The target is a DUF302 domain-containing protein from Burkholderia gladioli.

Target sequence: MNQAHSDALLSWQSSHDFAGTLAHLRGALADKGIRIFAEIDQAAAAADSGLKMPATVLILFGNPKAGTPVMLQHPLASVELPLRLVVRQAEDGSVRVDYLDAARLLERDYSVDDALLAPLARVPALLKAATTAN

Starting binder: GAEILSIIKLSDVEWNVKARSQGYDFKLEIKRLSPEEAPYAGPGKAVYDFYAKIEDEKGNRYLLASEVEVLDTSSIEEVIQAIVQAIFDHYNN

A model of the two together, with the target as the first chain:
């Protein structure tokens, strides 16, 4: 029984403002040796086209040591990598972090083996710890 | 608390566990970290690393790896309860 990508999305409120959330995420990823491949400021991109939207940054990140074995054994899974998260300003004034739970998605939709998923299964806890108090 | 269905001790510091709580089935791989592996542990505390495979009543599966910090005198049964609680806390934002 197939399920939508949205079923693998995690979303939580950050304890920090928008800039602080980005700073904590960058620091936590750097501390773990996790590479940021790109940061895309979606609100700035919208403004370049004359459109307005709330502050929204997409971060593409990962560790090739974890991701490469997945892509070698499951080439079609390459479309789901690298990992991605969004930091956005919500209407209620909160800052939210959205993360597509890659370990769950890769297990469910690509039948990736547990040994390859274990490093990816750590990412949600890492991101939550970086963006919530204490 | 969670119903512990089985505990298989693999070594002095490693366990495989099956548990059930609130309609979810848990398969846990647990390792007690040494002081060298977890120098950040507080006084009188131990850190346990876990990898969890969780299944709900509809067959949806979730994977989570994280750590819990507990008293260094905690039994493995107490560690398991802390892990299950941490998993619920993680998903109940």
């Amino acid at each position: 029984m197939n399920q939508a990508h949205s079923d693998a999305l995690l979303s939580w409120q950050s304890s920090h403002d928008f800039a602080g959330t980005l700073a904590h995420l960058r620091g936590a990823l750097a501390d773990k040796g996790i590479r940021i491949f790109a940061e895309i400021d979606q609100a700035a991109a919208a403004a370049d086209s004359g459109l307005k939207m709330p502050a929204t940054v997409l971060i593409l990140f990962g560790n090739p040591k974890a991701g490469t074995p997945v892509m070698l054994q499951h080439p079609l899974a390459s479309v789901e990598l690298p990992l991605r998260l969004v930091v956005r300003q919500a209407e209620d004034g909160s800052v939210r972090v959205d993360y597509l739970d890659a370990a769950r998605l890769l297990e469910r939709d690509y039948s990736v083996d547990d040994a390859l998923l274990a490093p990816l299964a750590r990412v949600p806890a890492l991101l939550k710890a970086a963006t919530t108090a204490n | 608390g969670a119903e512990i269905l089985s505990i298989i001790k693999l070594s002095d510091v490693e366990w495989n566990v099956k548990a059930r709580s609130q309609g979810y089935d848990f398969k846990l791989e647990i390792k007690r970290l040494s002081p060298e592996e977890a120098p950040y542990a507080g006084p009188g505390k131990a850190v346990y690393d876990f990898y969890a495979k969780i299944e709900d009543e509809k067959g949806n599966r979730y994977l989570l790896a994280s750590e819990v910090e507990v008293l260094d005198t905690s039994s493995i049964e107490e560690v398991i309860q802390a892990i299950v609680q941490a998993i619920f806390d993680h998903y109940n934002n």

All structures and binding outcomes here are predictions from modelled interfaces, not measurements.

The first design makes the change A65→G in the binder's fifth strand, and there is reason to expect that it leaves binding about as strong as before. The alanine forms a backbone-to-backbone hydrogen bond with the target's A121 and rests against both A121 and R122. Glycine gives up that packing but keeps the hydrogen bond, which needs no side chain. The methyl group apparently adds little, and the starting binder remains the best design so far.

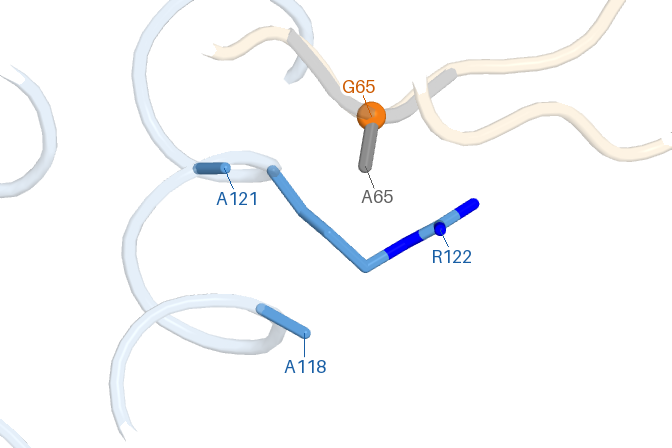
A65→G beside the target's A118, A121 and R122, with the old side chain in gray, the new one in orange and target residues in blue. Dashes in these pictures mark polar contacts in a single prediction; a bond that most other predictions lack is treated as absent in the text.

With A65→M at the same position, the predicted binding is far weaker. The model no longer settles on a reliable bound arrangement, so there are no new contacts to read. A backbone hydrogen bond holds the two chains close together here, and a long methionine plausibly has nowhere to go.

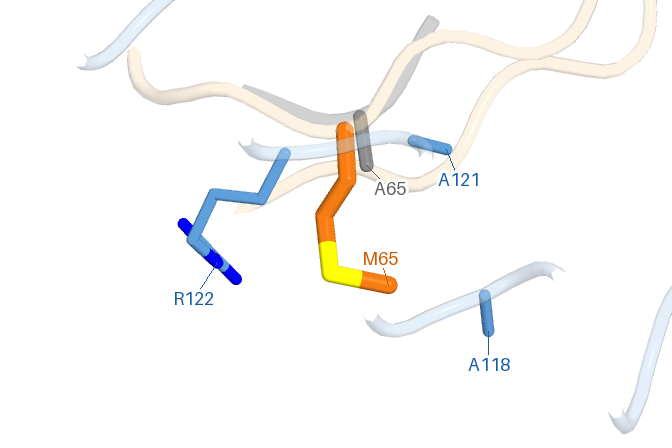
A65→M with the target's A118, A121 and R122.

One residue earlier, L64→N makes for a much worse binder in the prediction. The leucine only grazes the target's A121 and P124, yet with asparagine the binder cannot be placed with confidence. Such light contact hardly explains so large a loss. The leucine may help hold the strand in shape, a job that suits a small polar side chain less well.

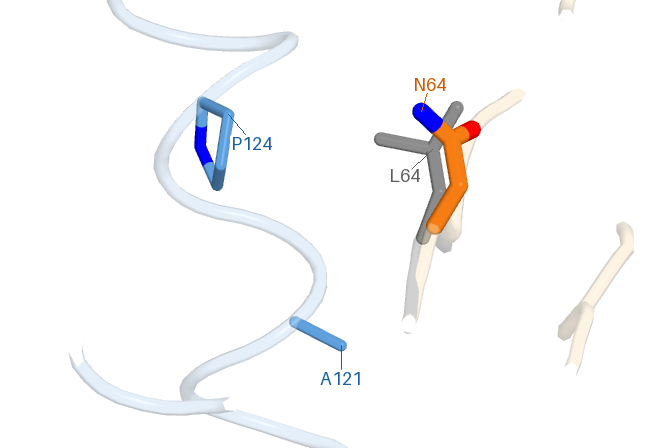
L64→N laid onto the earlier design's pose, near the target's A121 and P124.

A65→E is likely to be very detrimental to binding. Glutamate might look like a natural partner for the target's positively charged R122, which the alanine touches, but no dependable complex emerges. As with methionine, the extra bulk may be the problem, and any attraction between the charges does not seem to make up for it.

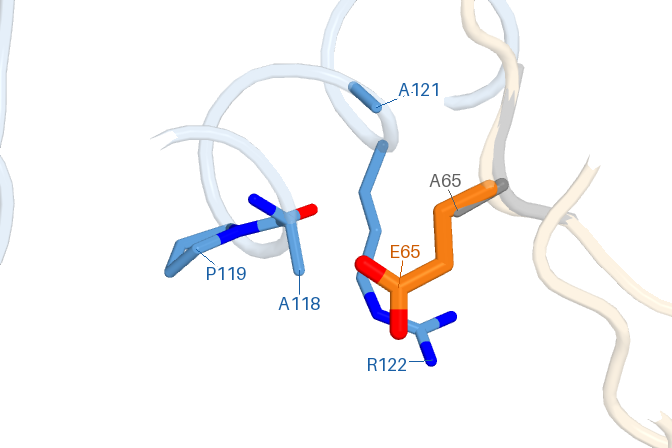
A65→E laid onto the earlier design's pose, with the target's A118, P119, A121 and R122.

The binder with L63→F is predicted to outbind the starting design. The leucine, also on the fifth strand, sits against the target's A103, E107 and L117. Phenylalanine keeps all of these and reaches R104 as well. Arginine and glutamate have nonpolar stretches beneath their charged tips, and a broad ring can lie along them while still covering the alanine and leucine. That fuller fit probably explains the gain, and F63 is carried forward.

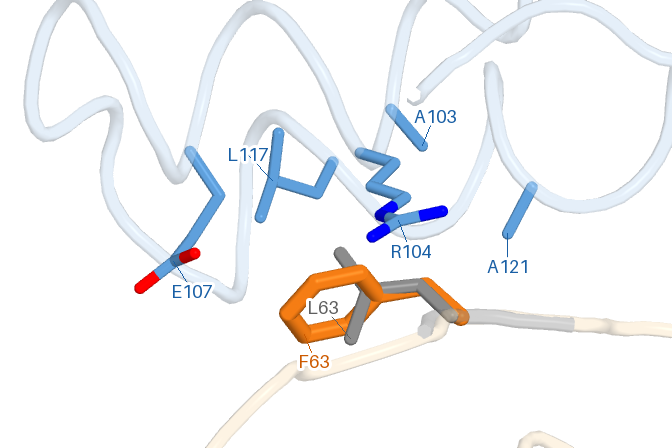
L63→F among the target's A103, R104, E107, L117 and A121.

Next comes H90→F, in the binder's helix, and there is reason to expect that it strengthens binding. The histidine lies against the target's P124 and K128, with a backbone hydrogen bond to K128. Phenylalanine preserves those interactions and adds packing against L10 and A125. Leucine, proline, alanine and the stem of a lysine make a largely greasy surface, which should suit a nonpolar ring better than a polar one. The best design so far now carries F63 and F90.

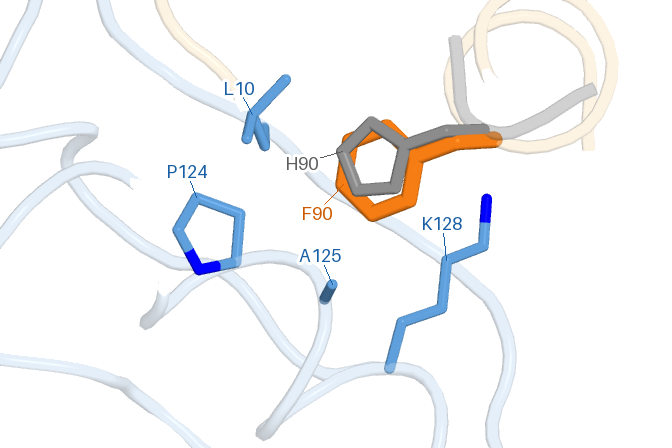
H90→F with the target's L10, P124, A125 and K128.

F90→Y adds a hydroxyl to that ring, and the modelled binder is likely much looser than the best design so far. The backbone hydrogen bond to the target's K128 survives, but the packing against L10, P124, A125 and K128 disappears. The spot seems to have little room or polar company for a hydroxyl. Together with the histidine result, this points to a preference for a purely nonpolar ring.

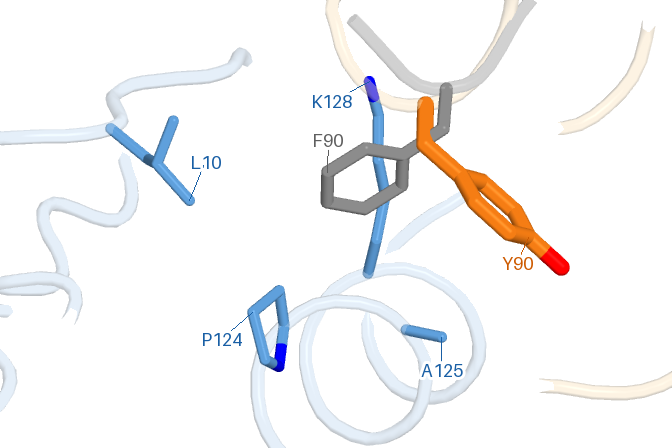
F90→Y with the target's L10, P124, A125 and K128.

Back on the fifth strand, A65→I makes for a worse predicted binder. Like alanine, isoleucine hydrogen-bonds through its backbone to the target's A121 and packs against A121 and R122. The differences appear elsewhere. The binder's Y51 loses its hydrogen bond and packing with the target's D114, and the binder's E29 is no longer near that like-charged residue. Meanwhile the binder's N60 gains a hydrogen bond and packing with the target's R104, and its R61 forms a salt bridge with D114. The larger side chain appears to nudge the binder into a less favorable seat, despite the new contacts.

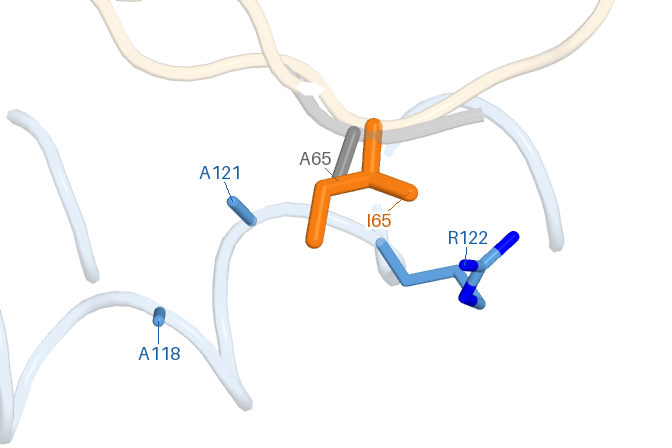
A65→I with the target's A118, A121 and R122.

Y91→I, next to F90 in the binder's helix, is likely detrimental to binding relative to the best design so far. The tyrosine leans on L10, in a strand of the target, while isoleucine makes no consistent contact. Both can pack against a leucine in principle, but the shorter, branched side chain may fall short of it here. That lost contact could be part of the cost.

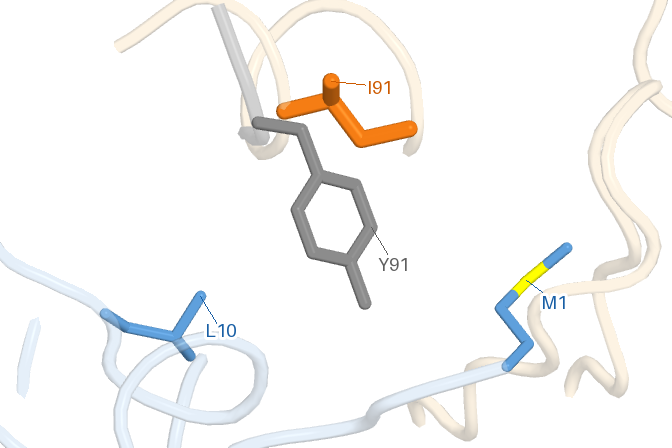
Y91→I near the target's M1 and L10.

The binder with E29→Q is predicted to match the best design so far. This glutamate, on the binder's third strand, sits close to the target's D114, and both are negatively charged. Glutamine removes the charge and only brushes D114. Relieving a repulsion sounds useful, but this one seems to cost little, perhaps because water screens it. E29 stays.

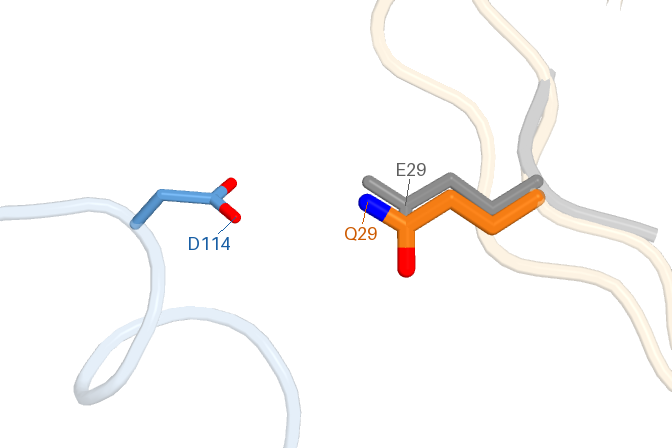
E29→Q near the target's D114.

Y91→F removes just the tyrosine's hydroxyl, and there is reason to expect that it weakens binding. Phenylalanine still packs against the target's L10, so the contacts do not account for the drop. Touching L10 is evidently not the whole of the tyrosine's contribution. Neighboring positions can also differ sharply, since the predictions favor phenylalanine over tyrosine at binder position 90 and the reverse at 91.

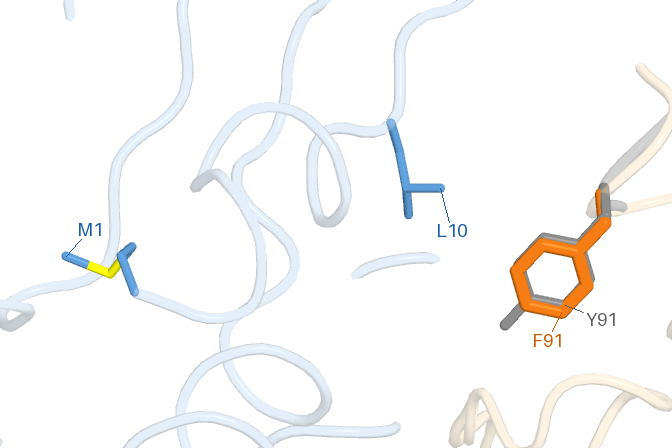
Y91→F near the target's M1 and L10.

With A65→L, the computed binding is far looser than that of the best design so far. Leucine retains the backbone hydrogen bond to the target's A121 and the packing on A121 and R122. As with isoleucine, though, the binder's Y51 loses its hydrogen bond and packing with the target's D114, and the binder's E29 leaves that residue's vicinity. This time no new contacts appear. A bulky residue can seemingly keep its own interactions while disturbing those of another strand.

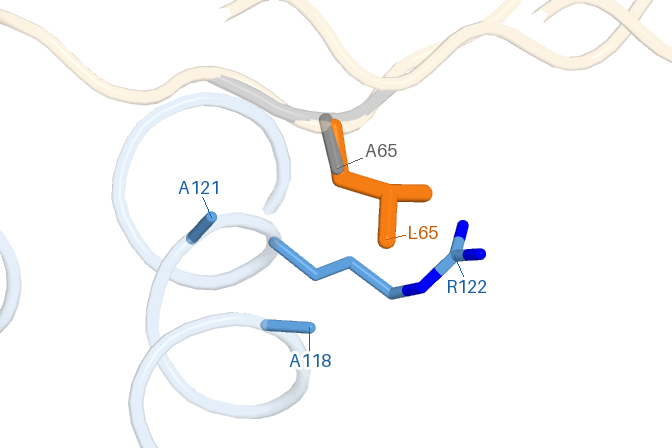
A65→L with the target's A118, A121 and R122.

E29→D makes for an essentially unchanged binder in the model. Aspartate keeps the negative charge on a shorter side chain, and it has no lasting contact with the target, including D114. Neither removing the charge nor drawing it back makes a clear difference, which suggests this position has little say in binding. The glutamate is again retained.

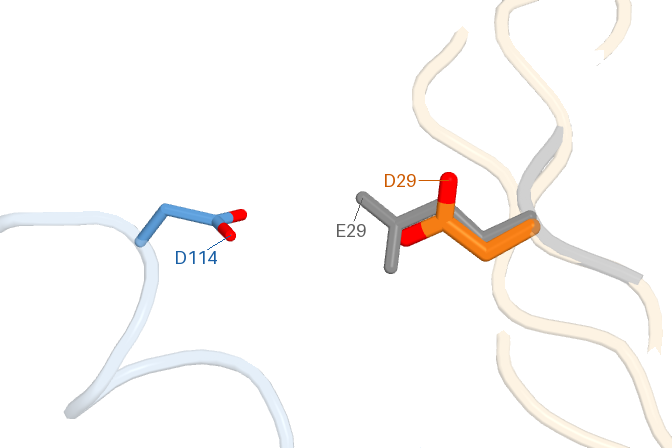
E29→D near the target's D114.

N60→L, on the binder's fifth strand, is likely to hurt binding. In the best design so far the asparagine makes only glancing contact with the target's R104, and leucine does the same, so the contacts leave the result unexplained. One possibility is that asparagine suits the local backbone shape better, as it accepts conformations that leucine finds costly.

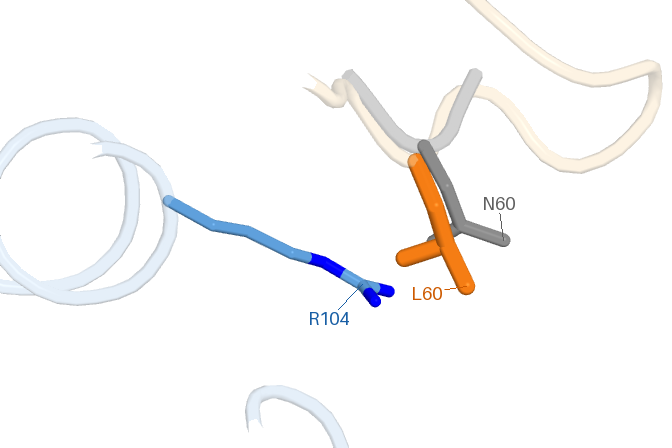
N60→L near the target's R104.

L64→N returns, now alongside F63 and F90, and this binder is predicted to underperform the best design so far by a wide margin. Here the leucine lightly touches the target's A121, P124 and A125, whereas asparagine only skims A121. The direct loss is again small for so large an effect. Seeing the same outcome in both backgrounds supports the idea that the leucine has a structural role, although it does not establish one.

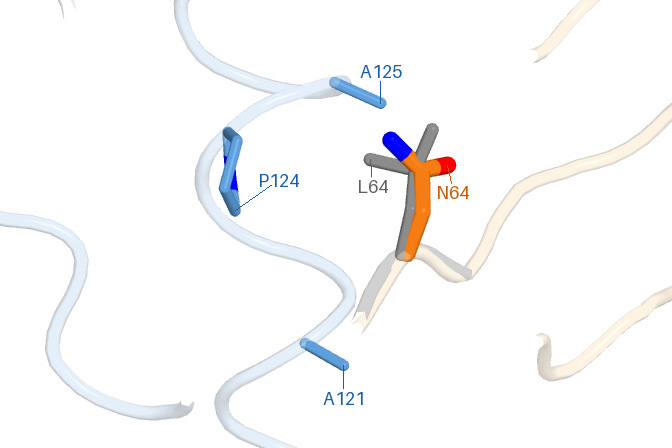
L64→N near the target's A121, P124 and A125.

Finally, there is reason to expect that Y91→N weakens binding. Asparagine is short and polar, and it trades the tyrosine's packing on the target's L10 for no stable contact at all. With isoleucine and phenylalanine also falling behind, both the reach of the ring and its hydroxyl may matter, though the hydroxyl's role is unclear. Y91 stays.

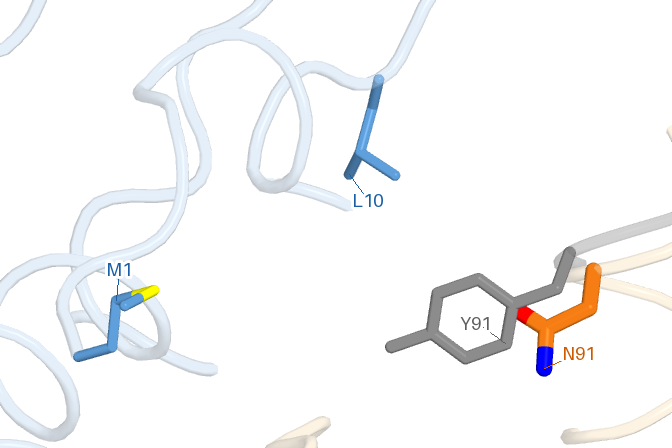
Y91→N near the target's M1 and L10.

The best design overall is the starting binder with L63→F/H90→F. It is predicted to bind far better than the start, and its interface is modelled with confidence.

Final binder: GAEILSIIKLSDVEWNVKARSQGYDFKLEIKRLSPEEAPYAGPGKAVYDFYAKIEDEKGNRYFLASEVEVLDTSSIEEVIQAIVQAIFDFYNN

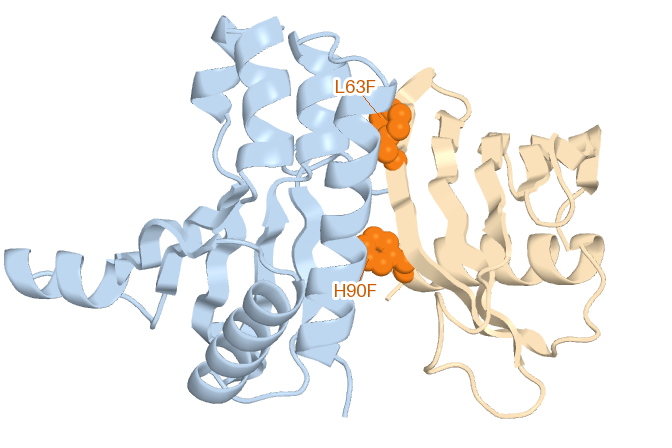
The whole final complex, with the target in pale blue, the binder in pale orange and the side chains that differ from the start as orange spheres.

For this target, the predictions favor nonpolar aromatic rings at binder positions 63 and 90. F63 covers the target's A103, R104, E107 and L117, while F90 packs against L10, P124, A125 and K128. Between those patches, binder position 65 should stay small, alanine or glycine, with its backbone hydrogen-bonded to the target's A121. Tyrosine is preferred at binder position 91, against the target's L10. The binder's L64 and N60 are worth keeping even though they make so little contact.

Other contacts round out the modelled interface, although none was tested by changing the residue involved. The binder's D49, K53 and R61 form salt bridges with the target's R122, D114 and E107, respectively. Its Y51 hydrogen-bonds to the target's D114 and packs against D114, A118 and A121, its Y62 lies on R104, and its N93 makes a backbone hydrogen bond with K128.

On the binder, the predictions argue against bulk at 65, polar rings at 90, asparagine at 64, leucine at 60, and isoleucine, phenylalanine or asparagine at 91. They are indifferent to glutamate, glutamine or aspartate at 29. The gains they show come from extending nonpolar packing where the target has room for it, while leaving the close backbone contact uncrowded.